Changing an antibody Fv against UPF0337 protein Atu4724

The target is UPF0337 protein Atu4724: MDWNRVEGNWKQMKGKVKEQWGKLTDDDLDVINGKREQLEGKIQERYGYEKDRTKKDIDDWYGRQGW

The starting Fv, numbered sequentially along each chain: VH: QVQLVESGGGVVRPGRSLRLSCAASGFTFSSYEMNWVRQAPGKGLEWVAYITSINGVAYYRDSVKGRFTISRDDSKNTLYLQMNSLRTEDTAVYYCAREYTFTTISGYYYTIMDVWGLGTTVTVSS VL: DIVMTQSPLSLSVTPGEPASISCRSSQSLLFSPGENFLDWYLQKPGHSPQLLIYLASNRFSGVPDRFSGSGSGTEYTLKISRVEAEDVGVYYCMQVLQISLTFGQGTKLEIK

This is the structural model for those sequences.
């Protein structure tokens, strides 16, 4: 996984992230600012997911982007 | 109806400061990201700075970084550009422009500059 | 920064004839899998810029259908099927892929 592709294109990728995790607000997306650890924290906060599930969901999402 | 009006331009010597204002009306200013774009006399368009709508995160072209500060006051519907340590190469007409953001068919955020102001002229000369 | 290169830089056209403007980017503007992040603007004499085309090929609201955009990746074209007097001005392509937006040099369209 090359998270730099998400981080380096965060302005565009916010749309894909919000599509997947609709409970994230636009404020949340700005705080995340493309940082994987911040995305993990906001998903855990908004969805109540455990750490391992959150990491798996992000990895699965990344794999579906077709990079 | 939807309108952007820049002000604060003028003639200054190198090393001095100016603050530009962009007054917004006819739309919910706090919902829109904003840009400053400049055009030197007889030259093309050059992006200067960008600010997000909610958290006010700012981005700058390299040549103005550290000298210019973009900011917004949503209670006054006003965008600002503080220009310090001005140089002759900063001489230009400065436009503010509203960004409209939408989601593409593929799910990405895309932005356009759909509304532009009339511009304010900054001249830096000795 | 992504460098945007336009050609020609100046174009003189008889009214009613077609015009074509090319734009090349130093790297692909196709955000794959997805869309081409390229806009076209017109600046009429004495006016601020106005959006013509977004996403390489979509006409903005109120833009006449004689304007069309095409291209992908690093090569883009703006076409005017029949040039009218009101089309005079400077045309700019602009990449919207990076936060630091960059414009082409501009193409001045004049009437012969």
């Amino acid at each position: 996984m090359d998270w730099n592709r998400v981080e380096g294109n965060w302005k565009q990728m916010k749309g894909k992230v919000k599509e997947q995790w609709g409970k994230l607000t636009d404020d949340d997306l700005d705080v995340i600012n493309g940082k994987r650890e911040q995305l993990e924290g906001k998903i855990q906060e908004r969805y109540g997911y455990e750490k391992d599930r959150t990491k798996k969901d992000i990895d699965d999402w990344y794999g579906r982007q077709g990079w | 109806q939807v309108q952007l009006v820049e002000s604060g331009g003028g003639v200054v010597r190198p090393g001095r400061s100016l603050r530009l204002s962009c007054a917004a009306s006819g739309f919910t200013f706090s919902s829109y990201e904003m840009n400053w774009v400049r055009q030197a006399p007889g030259k093309g368009l050059e992006w200067v700075a960008y600010i997000t709508s909610i958290n006010g995160v700012a981005y700058y072209r390299d040549s103005v970084k550290g000298r210019f500060t973009i900011s917004r006051d949503d209670s006054k519907n006003t965008l600002y550009l503080q220009m310090n340590s001005l140089r002759t190469e900063d001489t230009a007409v400065y436009y503010c422009a509203r960004e409209y953001t939408f989601t593409t068919i593929s799910g990405y955020y895309y932005t356009i500059m759909d509304v532009w102001g009339l511009g304010t002229t900054v001249t830096v000369s000795s | 920064d992504i460098v945007m290169t336009q050609s020609p830089l100046s174009l003189s056209v008889t009214p009613g004839e077609p015009a074509s403007i090319s734009c090349r980017s130093s790297q692909s503007l196709l955000f794959s899998p997805g869309e081409n992040f390229l806009d076209w603007y017109l600046q009429k004499p004495g006016h601020s810029p106005q959006l013509l085309i977004y996403l390489a090929s979509n006409r903005f609201s109120g833009v006449p259908d004689r304007f069309s955009g095409s291209g992908s990746g690093t090569e883009y074209t703006l076409k005017i099927s029949r040039v009218e007097a009101e089309d005079v001005g400077v045309y700019y392509c602009m990449q919207v892929l990076q936060i630091s937006l960059t414009f082409g040099q501009g193409t001045k369209l004049e009437i012969k």

All structures and binding outcomes here are predicted from modeled complexes rather than measured.

Does VL S32R help or harm binding?

Prediction: It harms. VL Ser32, in CDR-L1, only grazes target Trp67, and with arginine there the Fv has no reliable modeled position on the target. A long, charged side chain may be hard to fit where serine sits, though so light a contact does not establish the cause. The starting design remains the baseline.

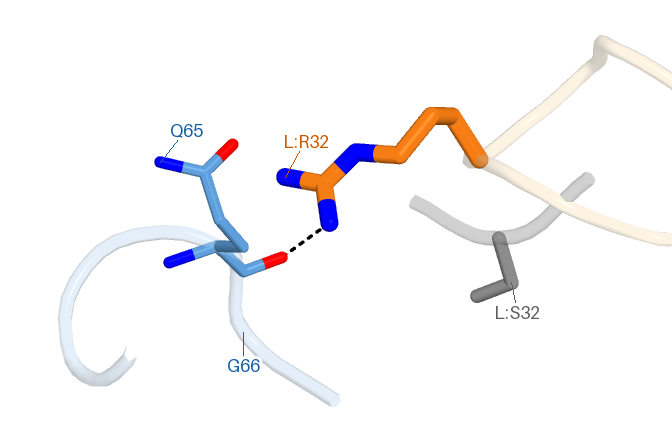
VL S32R near target Gln65 and Gly66, with the old side chain gray, the new one orange and target residues blue. Dashes in these pictures mark polar contacts in a single prediction; the text follows the consensus of the predictions, so the two can differ.

Does VH G107E leave the target bound more firmly than the baseline does?

Prediction: No, less firmly. VH Gly107, in CDR-H3, forms a backbone-to-backbone hydrogen bond with target Lys16, and the mutant cannot be placed with confidence. Glutamate might seem a good partner for lysine, but this contact uses the main chain and may depend on glycine's small size and flexibility.

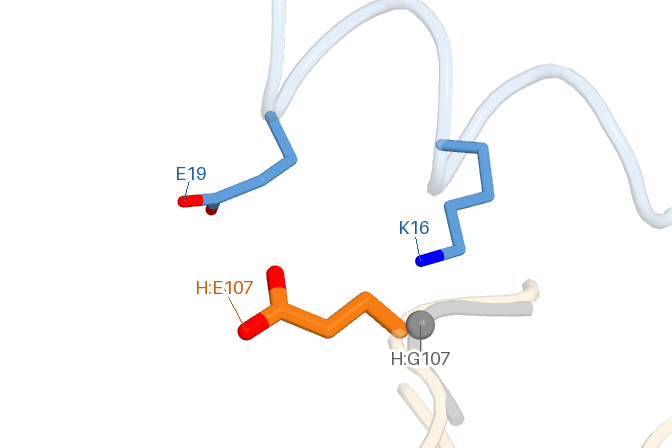
VH G107E with target Lys16 and Glu19.

What is VH Y109N likely to do to binding?

Prediction: Likely diminish it. VH Tyr109, also in CDR-H3, pairs its backbone with that of target Gln12, lies against Gln12, Lys14 and Gly15, and hydrogen-bonds to Asp26. No convincing complex emerges with asparagine, which is probably too short to cover that surface and still reach the aspartate.

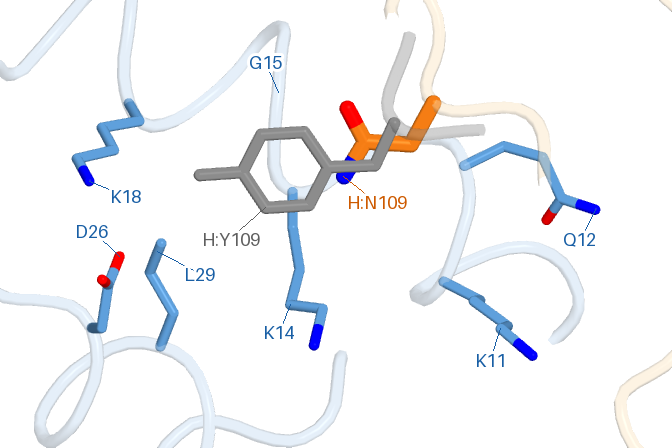
VH Y109N with target Gln12, Lys14, Gly15 and Asp26.

Does VH Y50W+G107R strengthen the Fv's hold on the target?

Prediction: No, binding gets weaker. In the baseline, VH Tyr50 of CDR-H2 rests against target Lys11, while VH Gly107 bonds to the backbone of target Lys16. The mutant's placement is uncertain. Both changes add bulk and could crowd these contacts, but neither can be blamed individually.

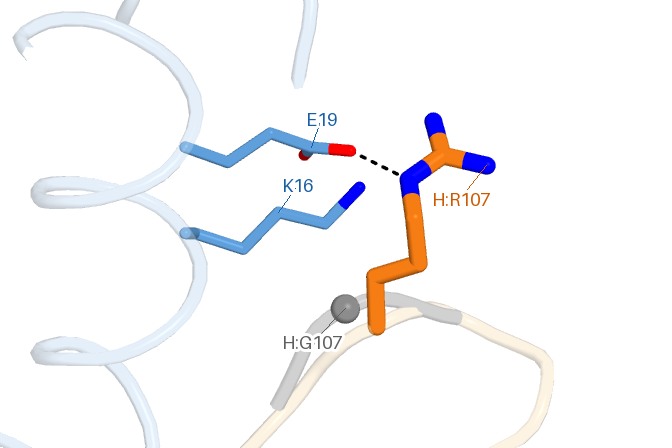
VH G107R, one of the paired changes, with target Lys16 and Glu19.

Would VH Y109Q make the Fv worse or better at binding?

Prediction: Worse. Glutamine reaches farther than asparagine, yet it too yields no dependable arrangement of the complex. Together these mutants suggest that a polar amide cannot replace the broad ring that VH Tyr109 lays over target Gln12, Lys14 and Gly15.

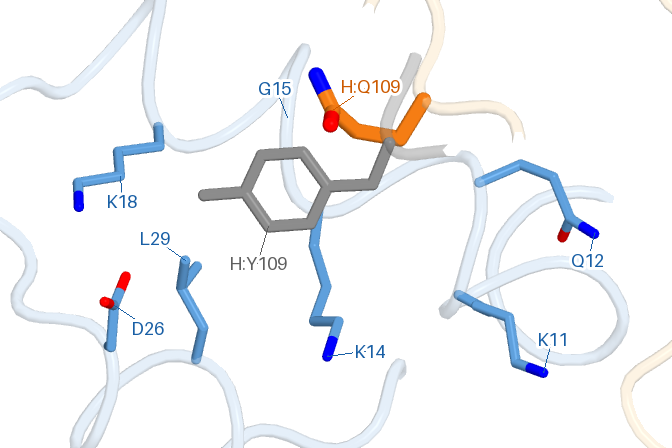
VH Y109Q with target Gln12, Lys14, Gly15 and Asp26.

Put plainly, does VH Y50R help or harm binding?

Prediction: It harms. The ring of VH Tyr50 lies against target Lys11, whereas the arginine mutant finds no clear binding position. A plausible reason is that the change removes an aromatic surface suited to lysine and puts one positive charge beside another.

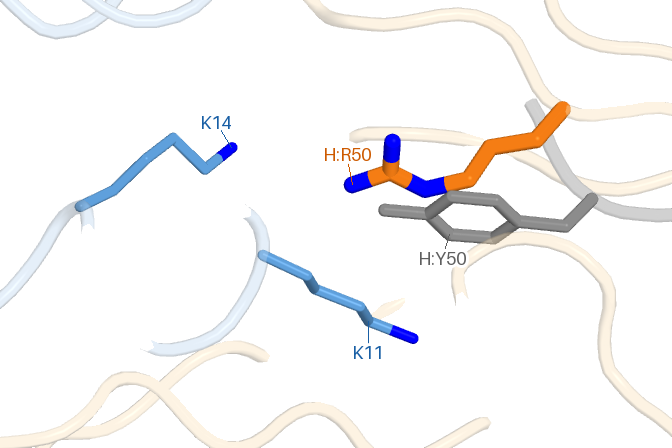
VH Y50R with target Lys11 and Lys14.

Is the target held more firmly with VH T111W + VL F31T than with the baseline?

Prediction: No, less firmly. VH Thr111 in CDR-H3 contacts target Lys11, and VL Phe31 in CDR-L1 covers target Asn9, Gln12 and Met13. The mutant complex is too uncertain to read. Tryptophan may crowd the lysine, threonine may provide too little nonpolar surface, or both may matter.

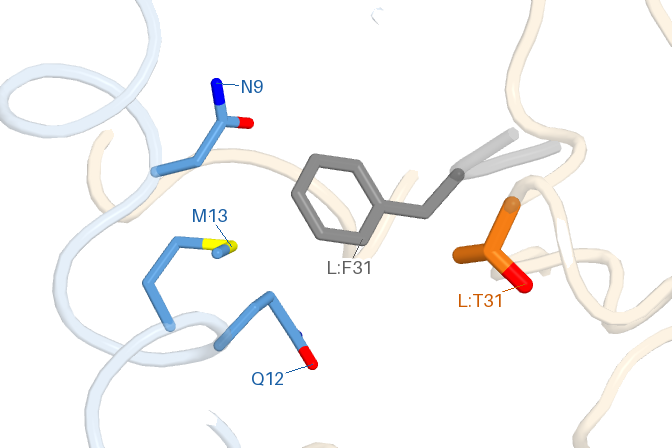
VL F31T, one of the paired changes, with target Asn9, Gln12 and Met13.

What effect is VH E99I likely to have on binding?

Prediction: It likely diminishes it. VH Glu99, at the base of CDR-H3, forms a salt bridge with target Lys11. Isoleucine cannot supply that charge, and the mutant has no reliable placement. The lysine probably needs an acidic partner when it is enclosed by the binder.

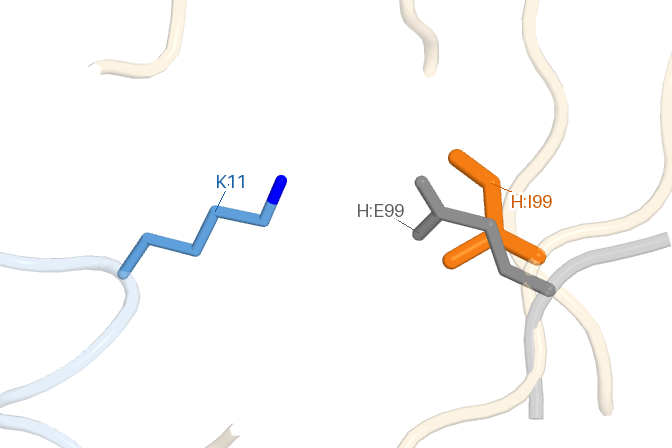
VH E99I with target Lys11.

Does VH N55R strengthen the Fv's grip on the target?

Prediction: Yes, it strengthens binding. VH Asn55, in CDR-H2, simply rests against target Asp30. Arginine keeps that contact and adds a salt bridge to target Asp27, a backbone hydrogen bond with Asp30 and packing against Val31. Nearby, VH Thr52 now touches and hydrogen-bonds to target Asp30. A long, positive side chain appears to suit this acidic stretch of helix, and the mutant becomes the baseline.

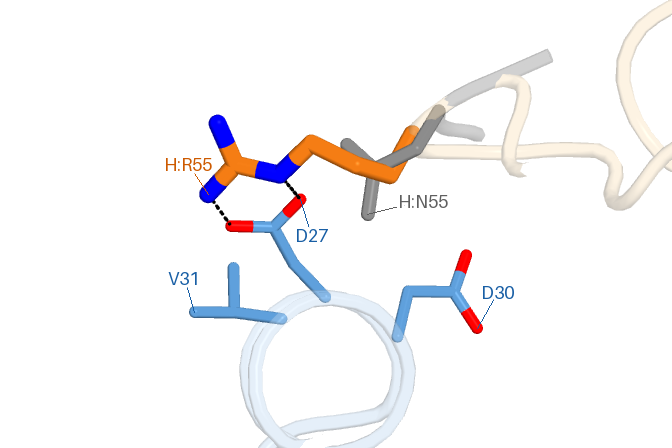
VH N55R with target Asp27, Asp30 and Val31.

Hypothetically, would VH I54R make binding worse or better?

Prediction: Better. VH Ile54, in CDR-H2, sits against target Asp26 and Asp27. Arginine only brushes them in this model, and VH Thr52 loses its hydrogen bond to target Asp30, so the contacts do not explain the gain. General attraction between arginine and the acidic patch is one possibility. VH I54R joins N55R in the baseline.

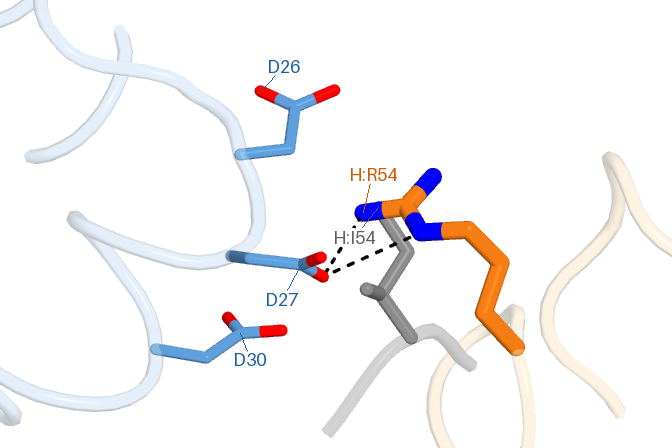
VH I54R with target Asp26, Asp27 and Asp30.

Does VH Y109W + VL F37L help binding or harm it?

Prediction: It harms. VH Trp109 keeps the backbone bond to target Gln12 and extends its packing from Lys14 and Gly15 to Lys18 and Leu29. However, tyrosine's hydrogen bond to target Asp26 disappears, as does the backbone bond between VH Gly107 and target Lys16. VL Leu37, in CDR-L1, contacts target Gln12 as phenylalanine does. The wider packing seems not to repay the lost bonds, although the leucine may share responsibility. Neither change is kept.

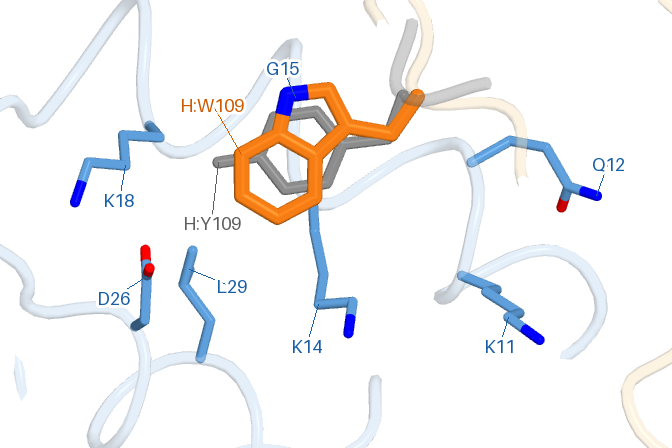
VH Y109W, one of the paired changes, with target Gln12, Lys14, Gly15, Lys18, Asp26 and Leu29.

Does VH Y59I give a firmer hold on the target than the baseline has?

Prediction: No, a looser one. VH Tyr59, in CDR-H2, lightly touches target Asn33, while isoleucine makes no lasting contact with the target. The shorter, branched side chain probably cannot reach that loop, though such a faint contact is only a partial explanation.

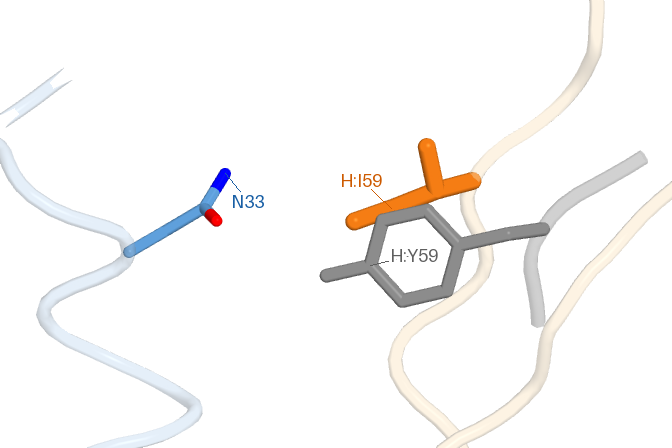
VH Y59I with target Asn33.

What is VH Y108P likely to do to binding?

Prediction: Likely diminish it. VH Tyr108, in CDR-H3, lies against target Gln12 and Lys16 and hydrogen-bonds to Trp67. Proline retains the packing but loses the hydrogen bond. That loss may account for the result, and proline could also constrain a loop that binds through its backbone on both sides of this position.

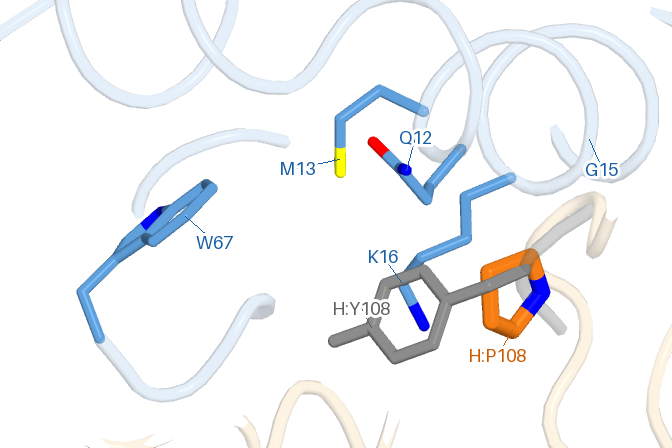
VH Y108P with target Gln12, Lys16 and Trp67.

Does VH Y108G strengthen the Fv's hold on the target?

Prediction: No, binding gets much weaker. Glycine loses the bond to target Trp67 and scarcely reaches Gln12 and Lys16. VL Leu97 also loses its backbone hydrogen bond to target Gln12. New contacts, VH Tyr59 with target Asn33 and VL Leu97 with target Asn9, do not compensate. Since proline preserves the packing and costs less, filling this space appears to matter in its own right.

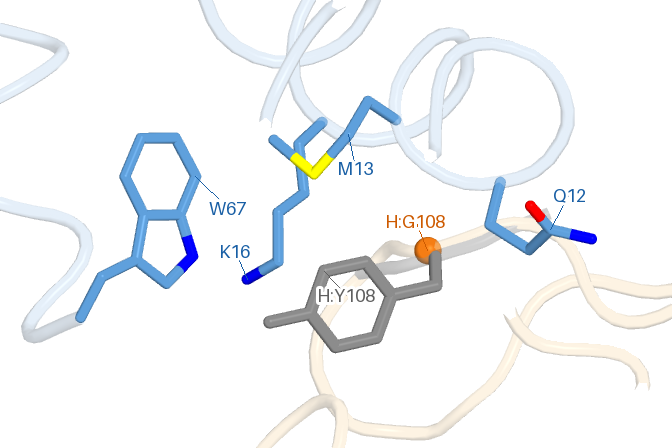
VH Y108G with target Gln12, Met13, Lys16 and Trp67.

Would VL F31L+L101F make the Fv a worse binder or a better one?

Prediction: A better one. VL Leu31 keeps phenylalanine's contacts with target Gln12 and Met13 but gives up Asn9. In CDR-L3, VL Leu101 has no stable contact, whereas the larger Phe101 reaches target Lys11. That lysine also gains a salt bridge with VH Glu33 and loses contact with VL Ile99. A more aromatic, acidic enclosure for the lysine may explain the gain, but neither change is tested alone. Both enter the baseline.

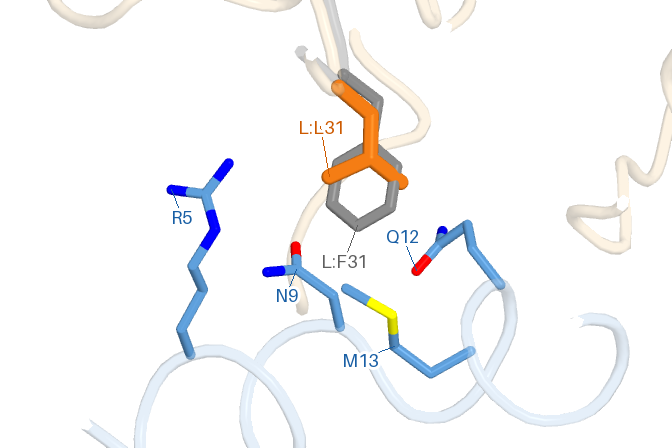
VL F31L, one of the paired changes, with target Arg5, Asn9, Gln12 and Met13.

In plain terms, does VL L97Q help or harm binding?

Prediction: Neither, really. VL Leu97, in CDR-L3, makes a backbone hydrogen bond to target Gln12. Glutamine keeps it and adds one to target Asn9. An extra hydrogen bond need not improve affinity, perhaps because the groups involved must give up bonds to water. The baseline keeps leucine.

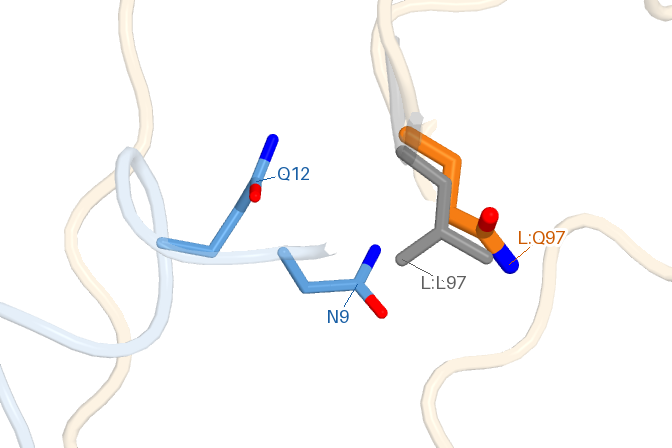
VL L97Q with target Asn9 and Gln12.

Does VH T52R + VL I99Q leave the target more firmly bound than the baseline does?

Prediction: No, less firmly. VH Thr52, in CDR-H2, rests against target Asp30, and arginine adds a salt bridge to that contact. VL position 99, in CDR-L3, has no consistent target contact as either isoleucine or glutamine. Elsewhere, VL Leu31 picks up target Asn9, while VH Tyr59 loses the hydrogen bond it makes to target Asn33 in this baseline. Another arginine may crowd CDR-H2, or glutamine may unsettle CDR-L3, and the effects cannot be separated. Both changes are dropped.

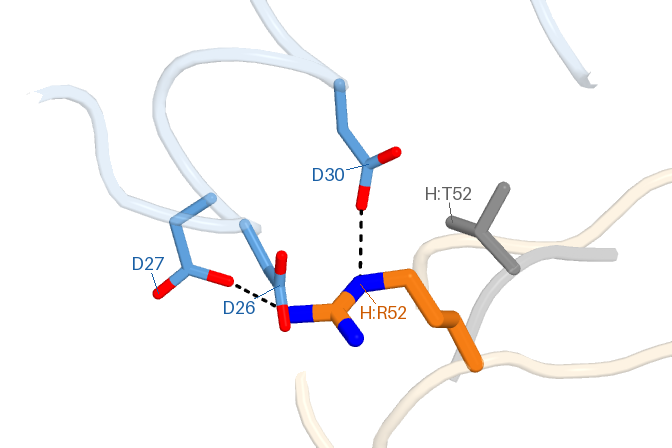
VH T52R, one of the paired changes, with target Asp26, Asp27 and Asp30.

What is VH S31D+Y100D likely to do to binding?

Prediction: Likely nothing. VH Ser31 in CDR-H1 and VH Tyr100 in CDR-H3 make no sustained contact with the target, and neither do the aspartates replacing them. The added charges are presumably too far from the target's lysines to matter. The baseline is unchanged.

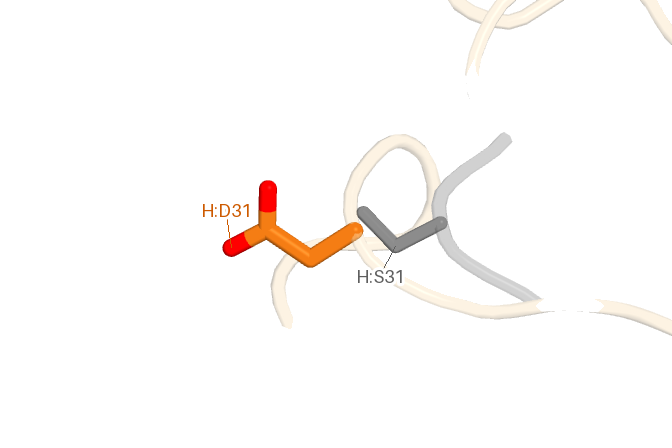
VH S31D, one of the paired changes, with no target residue near enough to be drawn.

The best design overall carries VH I54R+N55R and VL F31L+L101F. It is predicted to bind far better than the starting Fv, with moderate confidence in the modeled interface.

Its sequence: VH: QVQLVESGGGVVRPGRSLRLSCAASGFTFSSYEMNWVRQAPGKGLEWVAYITSRRGVAYYRDSVKGRFTISRDDSKNTLYLQMNSLRTEDTAVYYCAREYTFTTISGYYYTIMDVWGLGTTVTVSS VL: DIVMTQSPLSLSVTPGEPASISCRSSQSLLLSPGENFLDWYLQKPGHSPQLLIYLASNRFSGVPDRFSGSGSGTEYTLKISRVEAEDVGVYYCMQVLQISFTFGQGTKLEIK

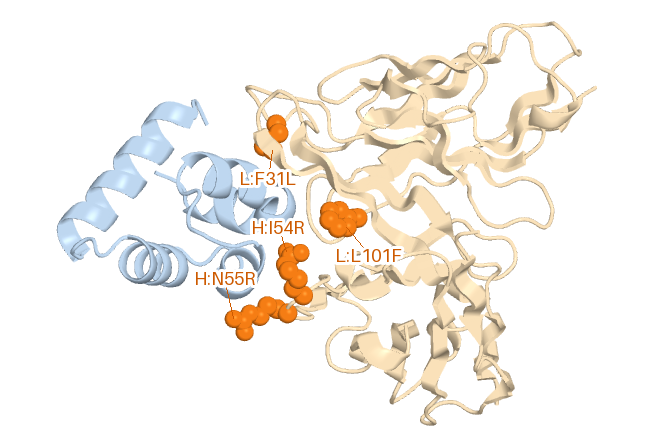
The whole final complex, with the target pale blue, the binder pale orange and side chains that differ from the start as orange spheres.

The predictions favor a binder that meets the target's differently charged regions with the opposite charge. At the acidic helix, that means arginine at VH 54 and 55. In the final model, VH Arg54 forms the salt bridges with target Asp26 and Asp27, while VH Arg55 lies against target Asp27 and Val31. The pairing varies between models, so the charge match is a safer lesson than any single bond. Around target Lys11, the favored setting is acidic and aromatic, with salt bridges from VH Glu33 and Glu99 and packing from VH Tyr50, VH Thr111 and VL Phe101.

Along target Gln12 to Lys16, the predictions favor keeping CDR-H3 intact: glycine at VH 107 for backbone pairing, and tyrosines at VH 108 and 109 for packing and for hydrogen bonds to target Trp67 and Asp26. Nonpolar VL Leu31 and Phe37 and the backbone of VL Val96 and Leu97 surround target Gln12, while VH Tyr59 reaches target Asn33.

The predictions argue against shrinking those tyrosines, placing a large charged residue at VH 107, removing the acid at VH 99, or putting arginine at VH 50 or VL 32. They also show no gain from the acids added away from the contacts, and a mutant with a new salt bridge or wider packing can still fare worse when existing hydrogen bonds are lost.